Interviewer: The target is a DUF3224 domain-containing protein from Sistotremastrum, possibly just one domain of it, and the binder is an 88-residue minibinder.

Target: MSPQFKEERQGISLKQSGRDSAATRQSLALGGELKVEADGQTLRWTLDHLHGQGPANGHVGKGVFHSYVGSEDAAGFIAGTYTLKIHGQHADLRLVDADGLVGVFSGEGKQQGLDGDYEGSYKRA

Starting binder: GEEDARRALDVAIEFMRERGLTYLELRGNNELMESLIRRLRREGLSKETYFYFGNFLYLYGAKYFVEKRSPEEFVRAFAEFLRERASQ

This is the structural model for those sequences.
């Protein structure tokens, strides 16, 4: 009784799983840059492949912040809601979905005009 | 507080020692960082603690692991970082 395709099954499964995970995580993971822009009505941000938007609450400005996305699996983010707190040179982005908090980004950077608390929705681009 | 911050630091040091990693090797590798975060979860730390530990380690870890500041300074700084950012 010989396992004719045992090696092929293991190789295919391991290669597909490891390759997909590594490539996706590498593209999302290295030194996240959170870019934020607000035009008075809409605030929009990007962080790797995540895009978010919500009310600007009258704020007009832009900023860039750097950190790492703290999560158990950043590649698994699909869509949800966020809160974003910007005060001075700090931004704190919290990502939430139906199961609760799924990731955080607390970063430092530079901004003008964005001091405030924001909320909205995000999705993977 | 400081007790959770100390536990997180101790776990991170052990994680690197067990794998022969420098801080820079860990910081530069998302899969290793996510593995550390999952390890912190398994040690019983709260979700906010281990998520923000990743942020803090990325931003400021070099001060402690490369510039060799004391573990006590790390613990106090991370505890403050976490206190300022935890919503509850």
């Amino acid at each position: 009784m010989s396992p004719q395709f045992k090696e092929e099954r293991q190789g295919i499964s391991l290669k597909q799983s490891g390759r997909d995970s590594a490539a996706t995580r590498q593209s999302l993971a290295l030194g996240g840059e959170l870019k934020v822009e607000a035009d008075g009505q809409t605030l929009r941000w990007t962080l790797d492949h995540l895009h978010g938007q919500g009310p600007a609450n009258g704020h007009v400005g832009k900023g860039v912040f750097h950190s790492y996305v703290g999560s158990e699996d950043a590649a698994g983010f699909i869509a949800g809601t966020y809160t974003l707190k910007i005060h001075g040179q700090h931004a704190d982005l919290r990502l939430v979905d139906a199961d609760g908090l799924v990731g955080v980004f607390s970063g430092e950077g530079k901004q003008q005009g964005l001091d405030g608390d924001y909320e909205g929705s995000y999705k993977r681009a | 507080g400081e007790e959770d911050a100390r536990r997180a630091l101790d776990v991170a040091i052990e994680f690197m020692r067990e794998r022969g990693l420098t801080y820079l090797e860990l910081r530069g590798n998302n899969e290793l960082m996510e593995s550390l975060i999952r390890r912190l979860r398994r040690e019983g730390l709260s979700k906010e603690t281990y998520f923000y530990f990743g942020n803090f380690l990325y931003l400021y870890g070099a001060k402690y692991f490369v510039e060799k500041r004391s573990p006590e300074e790390f613990v106090r700084a991370f505890a403050e970082f976490l206190r300022e950012r935890a919503s509850q």

What is the site like?

Designer: It spans strands, including Val102 to Glu108 of the target, and nearby loops, including Ser67 to Asp73. The binder meets it mainly with its third and fourth helices. Every structure here is a model, and every verdict on binding is computed from the modelled interface, not measured.

Interviewer: Each round is compared with the reference, the best design so far. What happens with Arg41Met + Tyr52Phe + Leu59Gln?

Designer: Arg41 forms a salt bridge with the target's Glu72, Tyr52 hydrogen-bonds to its Asp92 and Arg94, and Leu59 rests on its Ser67. Predicted binding is far weaker, with no reliable placement of the binder. Losing the charge and the hydroxyl may matter, but the three effects cannot be separated.

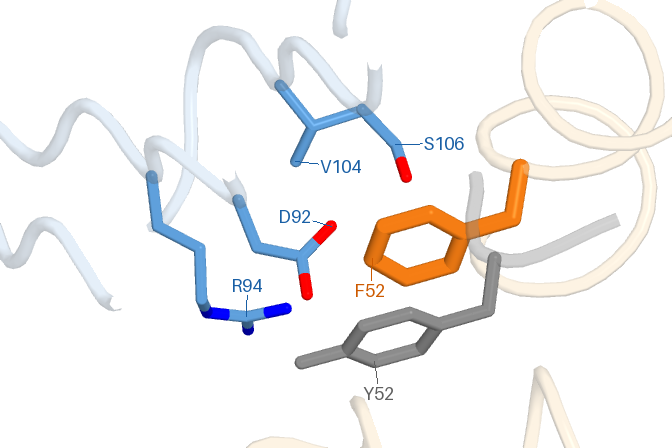
Tyr52Phe beside the target's Asp92, Arg94, Val104 and Ser106, with the old side chain gray, the new one orange and target residues blue. Only one of the repeated predictions is pictured each time, with dashes for its possible hydrogen bonds; the description keeps to bonds found in a majority of the models.

Interviewer: And Glu48Leu by itself?

Designer: Glu48, on the fourth helix, pairs with the target's Arg94. The replacement is expected to reduce affinity sharply, and the complex becomes uncertain. Leucine cannot form that salt bridge, the likely cause.

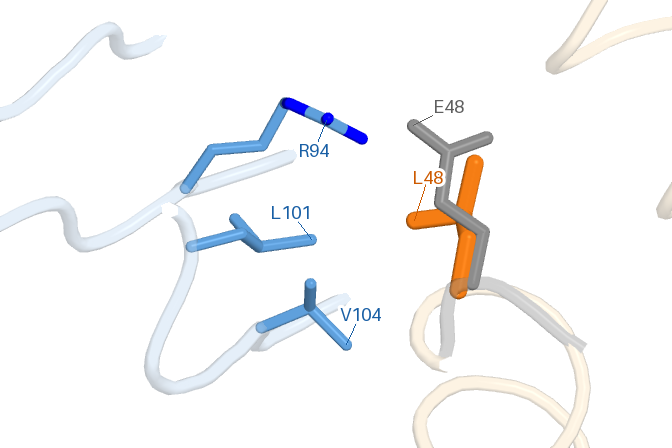
Glu48Leu, laid onto the earlier pose, near the target's Arg94 and Leu101.

Interviewer: What does Asn55Tyr do?

Designer: Asn55 hydrogen-bonds to the target's Ser67 and Ser106 backbone and lies against its Phe105. The modelled interaction gets much weaker, leaving no trustworthy pose. An aromatic ring is probably too big for this spot between loop and strand.

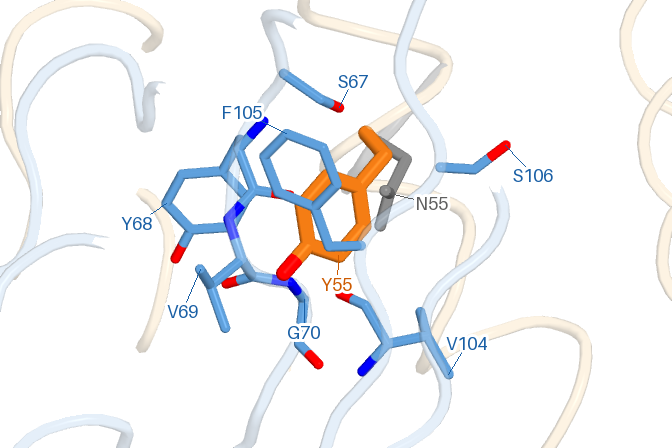
Asn55Tyr, laid onto the earlier pose, among the target's Ser67, Tyr68, Phe105 and Ser106.

Interviewer: How about Lys47Ala?

Designer: Lys47 lies along the target's Leu101 and hydrogen-bonds to its backbone. The change is predicted to be strongly deleterious, and the binder finds no clear seat. Alanine has neither the reach nor the amino group, which plausibly explains it.

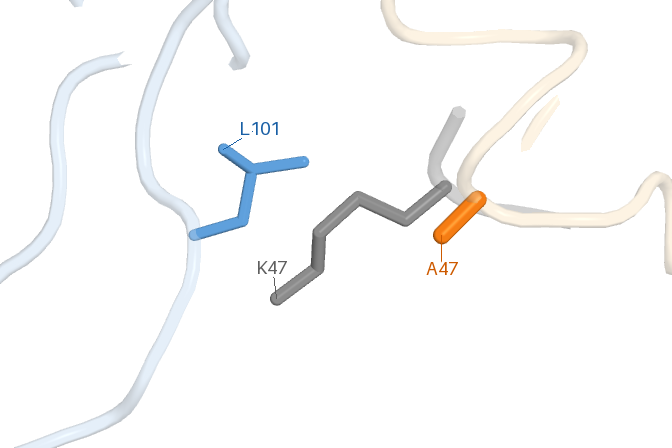
Lys47Ala, laid onto the earlier pose, beside the target's Leu101.

Interviewer: Suppose we take Glu48Asp.

Designer: This shortens the partner of the target's Arg94. Predicted binding is essentially unchanged, so the reference stays. Asp48 keeps the salt bridge in a shifted pose, where Leu59 gains the target's Gly107 and Glu108 and Glu34 loses its bond to the target's Ala74. Considered alongside leucine, this suggests that charge matters more than length.

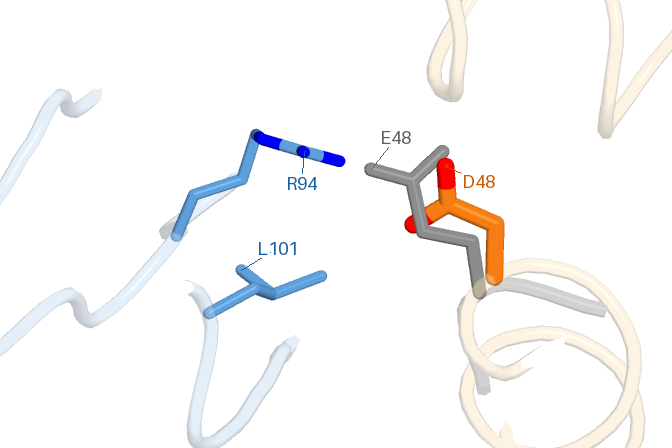
Glu48Asp near the target's Arg94 and Leu101, with the old binder laid onto the new pose.

Interviewer: What comes of Ile37Leu + Tyr60Gly + Ser87Asp?

Designer: Ile37, on the third helix, contacts the target's Tyr68 and Gly70 to Glu72. Tyr60 hydrogen-bonds to the target's Glu108, while Ser87, in a loop, has no lasting partner. Predicted binding is greatly reduced, and no dependable pose emerges. Glycine removes the bond to Glu108 and may loosen the helix, though it cannot be singled out.

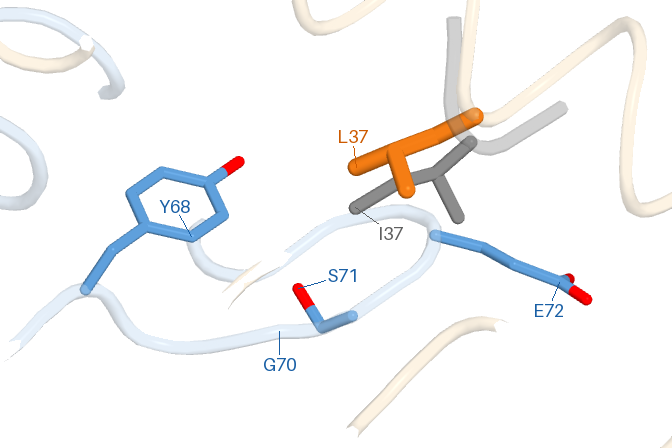
Ile37Leu, laid onto the earlier pose, by the target's Tyr68, Gly70, Ser71 and Glu72.

Interviewer: And Met33Val + Glu48Asp + Gly54Trp?

Designer: Met33 leans on the target's Tyr68, Gly54 just grazes that ring, and Glu48 pairs with the target's Arg94. The set is expected to reduce affinity severely, with the binding arrangement unresolved. Since Glu48Asp alone is predicted to be neutral, suspicion falls on the shorter valine, the bulky tryptophan, or both.

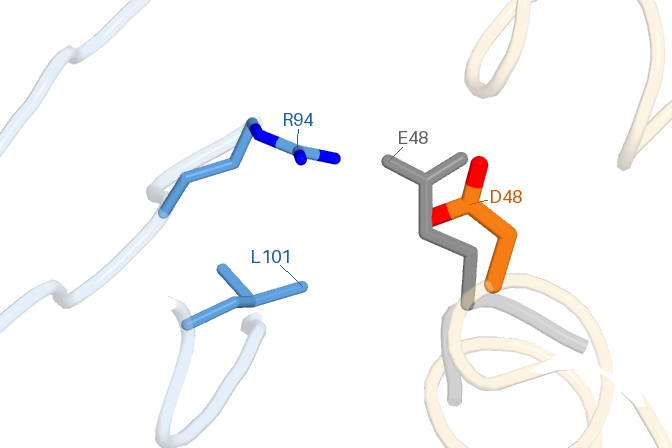
Glu48Asp, laid onto the earlier pose, near the target's Arg94 and Leu101.

Interviewer: Where does Arg38Gln + Tyr52Ile + Tyr60Asn lead?

Designer: Arg38 bonds to the backbone of the target's Glu72, though it sits near the target's like-charged Arg25. Tyr52 bonds to the target's Asp92 and Arg94, and Tyr60 to its Glu108. Predicted binding is much weaker, without a credible pose. Both tyrosines lose their rings and long polar reach, a possible cause that this round cannot isolate.

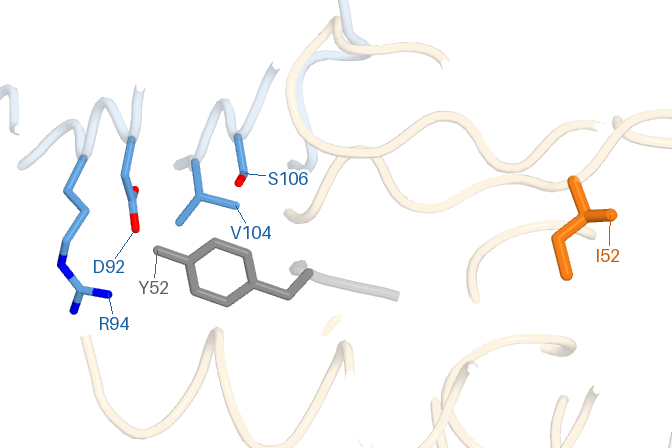
Tyr52Ile, laid onto the earlier pose, facing the target's Asp92, Arg94, Val104 and Ser106.

Interviewer: What about Ile37Val?

Designer: It trims one carbon from the side chain lying against the target's loop from Tyr68 to Glu72. The modelled interaction gets stronger, and this becomes the reference. Val37 touches only Tyr68, and the pose shifts: Lys47 gains a salt bridge to the target's Glu72 and Leu59 reaches its Glu108, while Glu34 and Arg38 lose hydrogen bonds to its backbone. Slightly less bulk may let the helices settle better.

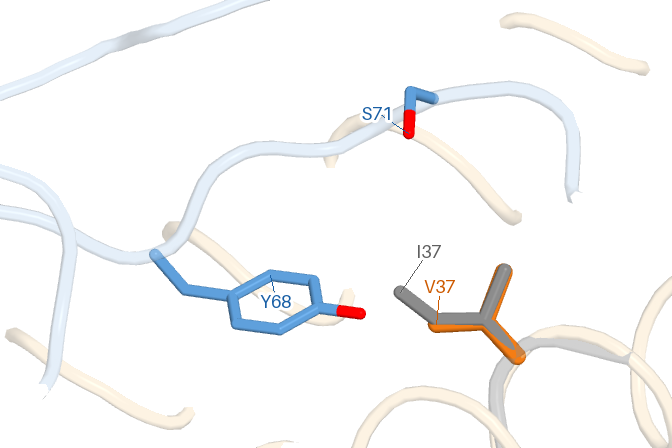
Ile37Val near the target's Tyr68 and Ser71, with the old binder laid onto the new pose.

Interviewer: With Val37 in place, how does Arg27Tyr + Phe51Gln + Phe81Trp fare?

Designer: Arg27 has no regular target contact, and Phe81 touches the target's Ser106. Phe51 nestles between the target's Gly70 to Glu72 and Leu101 to Val104. The trio is predicted to be highly deleterious, and the binder's position becomes doubtful. Losing that central ring is a plausible reason, but the other replacements may contribute.

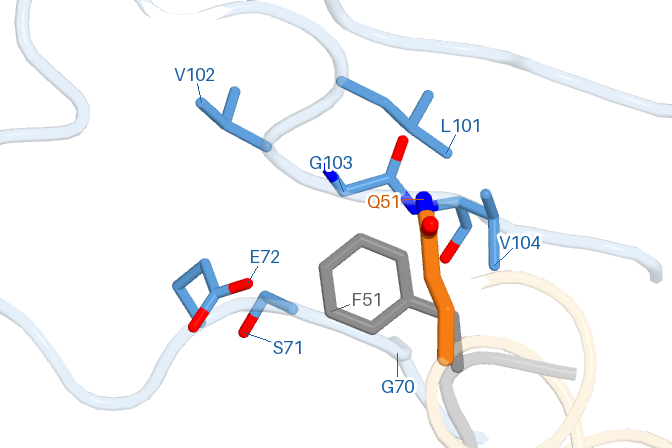
Phe51Gln, laid onto the earlier pose, between the target's Gly70 to Glu72 and Leu101 to Val104.

Interviewer: And Asn55Trp?

Designer: Asn55 still bridges the target's Ser67 and Ser106. Predicted binding is drastically reduced, with no convincing complex. As with tyrosine, a large ring probably crowds a space suited to a small polar group.

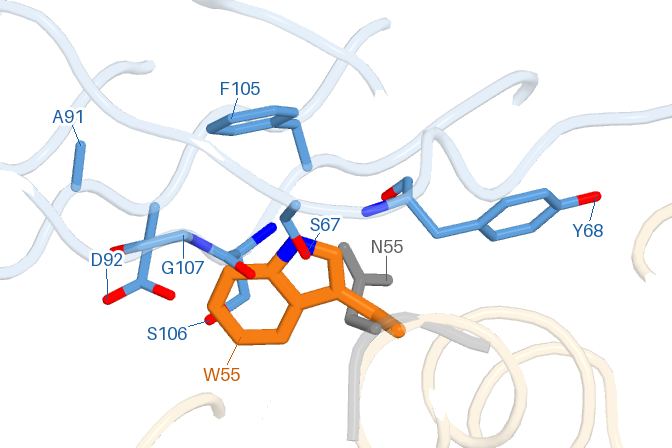
Asn55Trp, laid onto the earlier pose, among the target's Ser67, Tyr68, Phe105 and Ser106.

Interviewer: What does Phe51Tyr + Gly54Met + Asn55Ser give?

Designer: All three lie on the fourth helix: Phe51 between the target's loop and strand, Gly54 at the fringe of its Tyr68, and Asn55 at its Ser67 and Ser106. The combination is expected to enhance affinity and becomes the reference.

In a shifted pose, Tyr51 stays against the target's Leu101 to Val104 and bonds to the Val102 backbone. Met54 presses against the target's Tyr68. Ser55 keeps the bonds to Ser67 and Ser106 and adds one to the Tyr68 backbone, while Lys47 loses its salt bridge. Added hydrogen bonding and a filled gap could both help, but no replacement earns the credit alone.

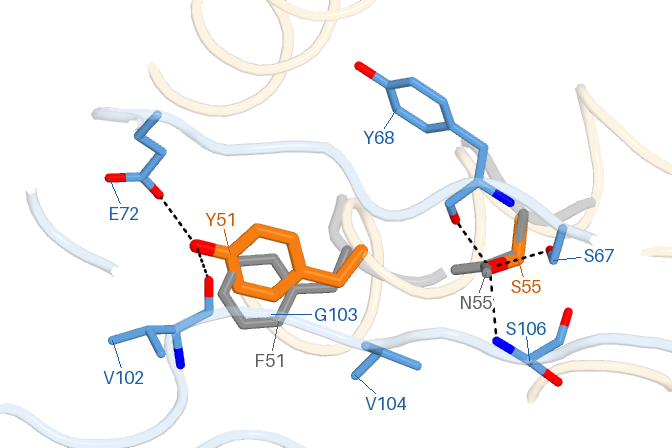
Phe51Tyr and Asn55Ser near the target's Ser67, Tyr68, Val102 and Ser106, with the old binder laid onto the new pose.

Interviewer: From that reference, what about Lys47Tyr?

Designer: Lys47 still runs along the target's Leu101 and bonds to its backbone. The modelled interaction gets far weaker, and the binder cannot be placed with assurance. Taken with alanine, this suggests that the position needs lysine's flexible reach and charged tip, which bulk does not replace.

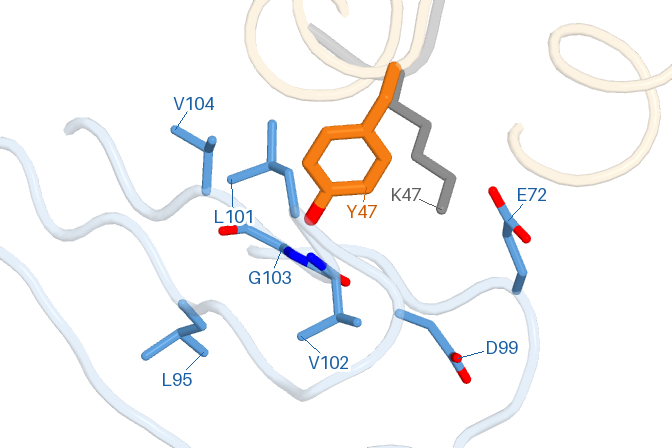
Lys47Tyr, laid onto the earlier pose, near the target's Glu72, Asp99 and Leu101.

Interviewer: How does Tyr50Ser turn out?

Designer: Tyr50, on the fourth helix, lies against the target's Glu72 and hydrogen-bonds to it. Predicted binding is improved, making this the reference. Ser50 has no persistent target contact, but Arg38 now rests on the target's Glu72, Lys47 bonds to its Asp99 backbone, and Met54 reaches its Gly70. The ring may have been keeping its neighbours from fitting closely.

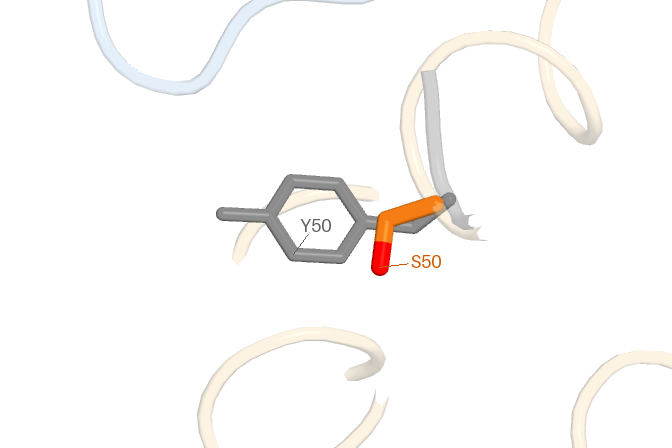
Tyr50Ser, with the old binder laid onto the new pose and no target residue close enough to draw.

Interviewer: And Ile13Leu + Asn30Glu + Ser55Asn?

Designer: Ile13, on the first helix, has no stable target contact. Asn30 now hydrogen-bonds to the target's Tyr68, and Ser55 to its Ser67 and the backbone of its Tyr68 and Ser106. Predicted binding is weaker, so the reference holds.

The pose moves, and Leu13 meets the target's Ser2 and Phe5. Glu30 touches Tyr68 without the hydrogen bond, and Asn55 keeps the backbone bonds but lacks the one to Ser67, which Leu59 also leaves. Those losses may outweigh the gains, though serine's own advantage remains unproven.

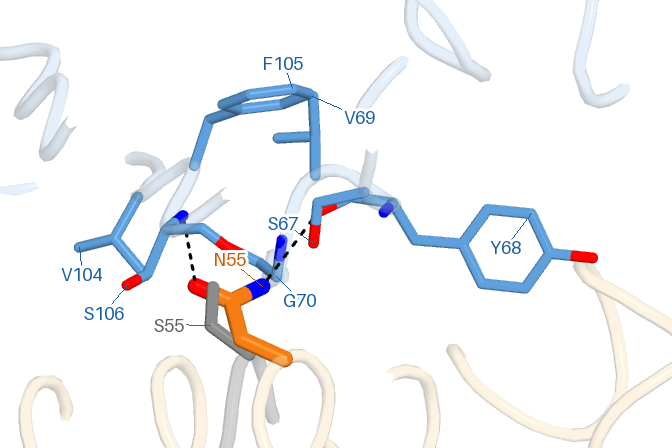
Ser55Asn among the target's Ser67, Tyr68, Phe105 and Ser106.

Interviewer: What follows from Glu25Met + Met33Glu + Val37Ala?

Designer: Glu25 has no consistent target partner, Met33 lies on the target's Tyr68, and Val37 now touches its Ser71. The set is predicted to be severely deleterious. Met25 makes no steady contact either, Glu33 still meets Tyr68, and Ala37 only brushes it. In the shifted pose, Arg38 loses the target's Glu72 and Arg41 no longer rests against it. A charge beside the ring, or too little bulk at position 37, may unseat the third helix.

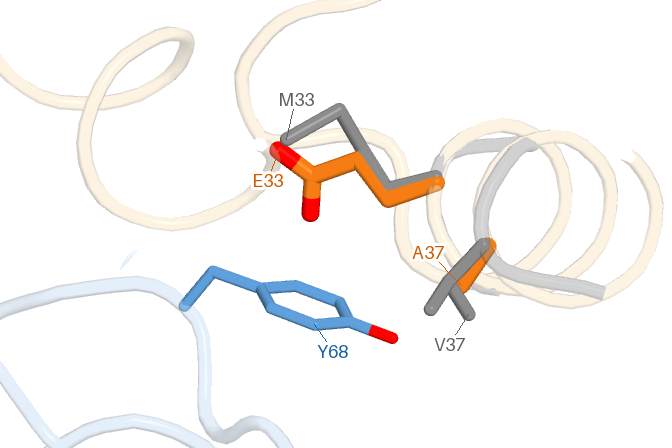
Met33Glu and Val37Ala near the target's Tyr68, with the old binder laid onto the new pose.

Interviewer: Which design comes out best overall?

Designer: The one carrying Ile37Val + Tyr50Ser + Phe51Tyr + Gly54Met + Asn55Ser. Its predicted binding is far stronger than the starting binder's, and its interface is modelled with confidence.

Its sequence: GEEDARRALDVAIEFMRERGLTYLELRGNNELMESLVRRLRREGLSKETSYYFMSFLYLYGAKYFVEKRSPEEFVRAFAEFLRERASQ

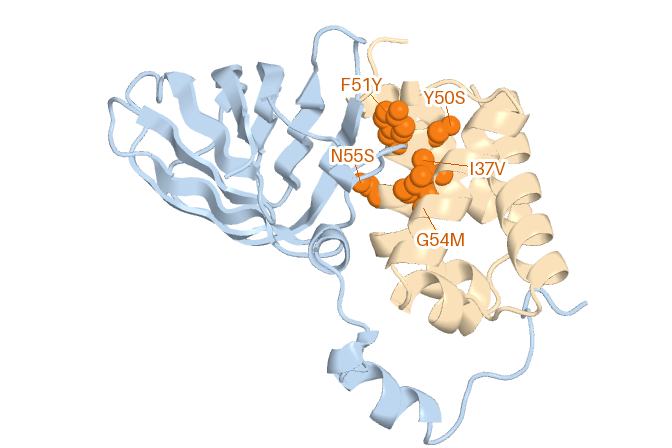
The whole final complex, with the target pale blue, the binder pale orange and side chains that differ from the start as orange spheres.

Interviewer: So what does this target want from a binder?

Designer: The predictions favor a closely fitting fourth helix. Single replacements support lysine at binder position 47 for the backbone around the target's Leu101, an acid at 48 for its Arg94, and a small polar residue at 55 between its Ser67 and Ser106. They also prefer valine to isoleucine at 37 and, in the later design, serine to tyrosine at 50, even though tyrosine makes a hydrogen bond.

Less certainly, because the evidence comes from combined replacements, they favor an aromatic ring at 51 against the target's Leu101 to Val104, and methionines at 33 and 54 against its Tyr68. The same goes for keeping Tyr52 for the target's Asp92 and Arg94, Tyr60 for its Glu108, and Arg38 and Arg41 for its Glu72.

The main things to avoid are large rings at 55, alanine or tyrosine at 47, and losing the negative charge at 48.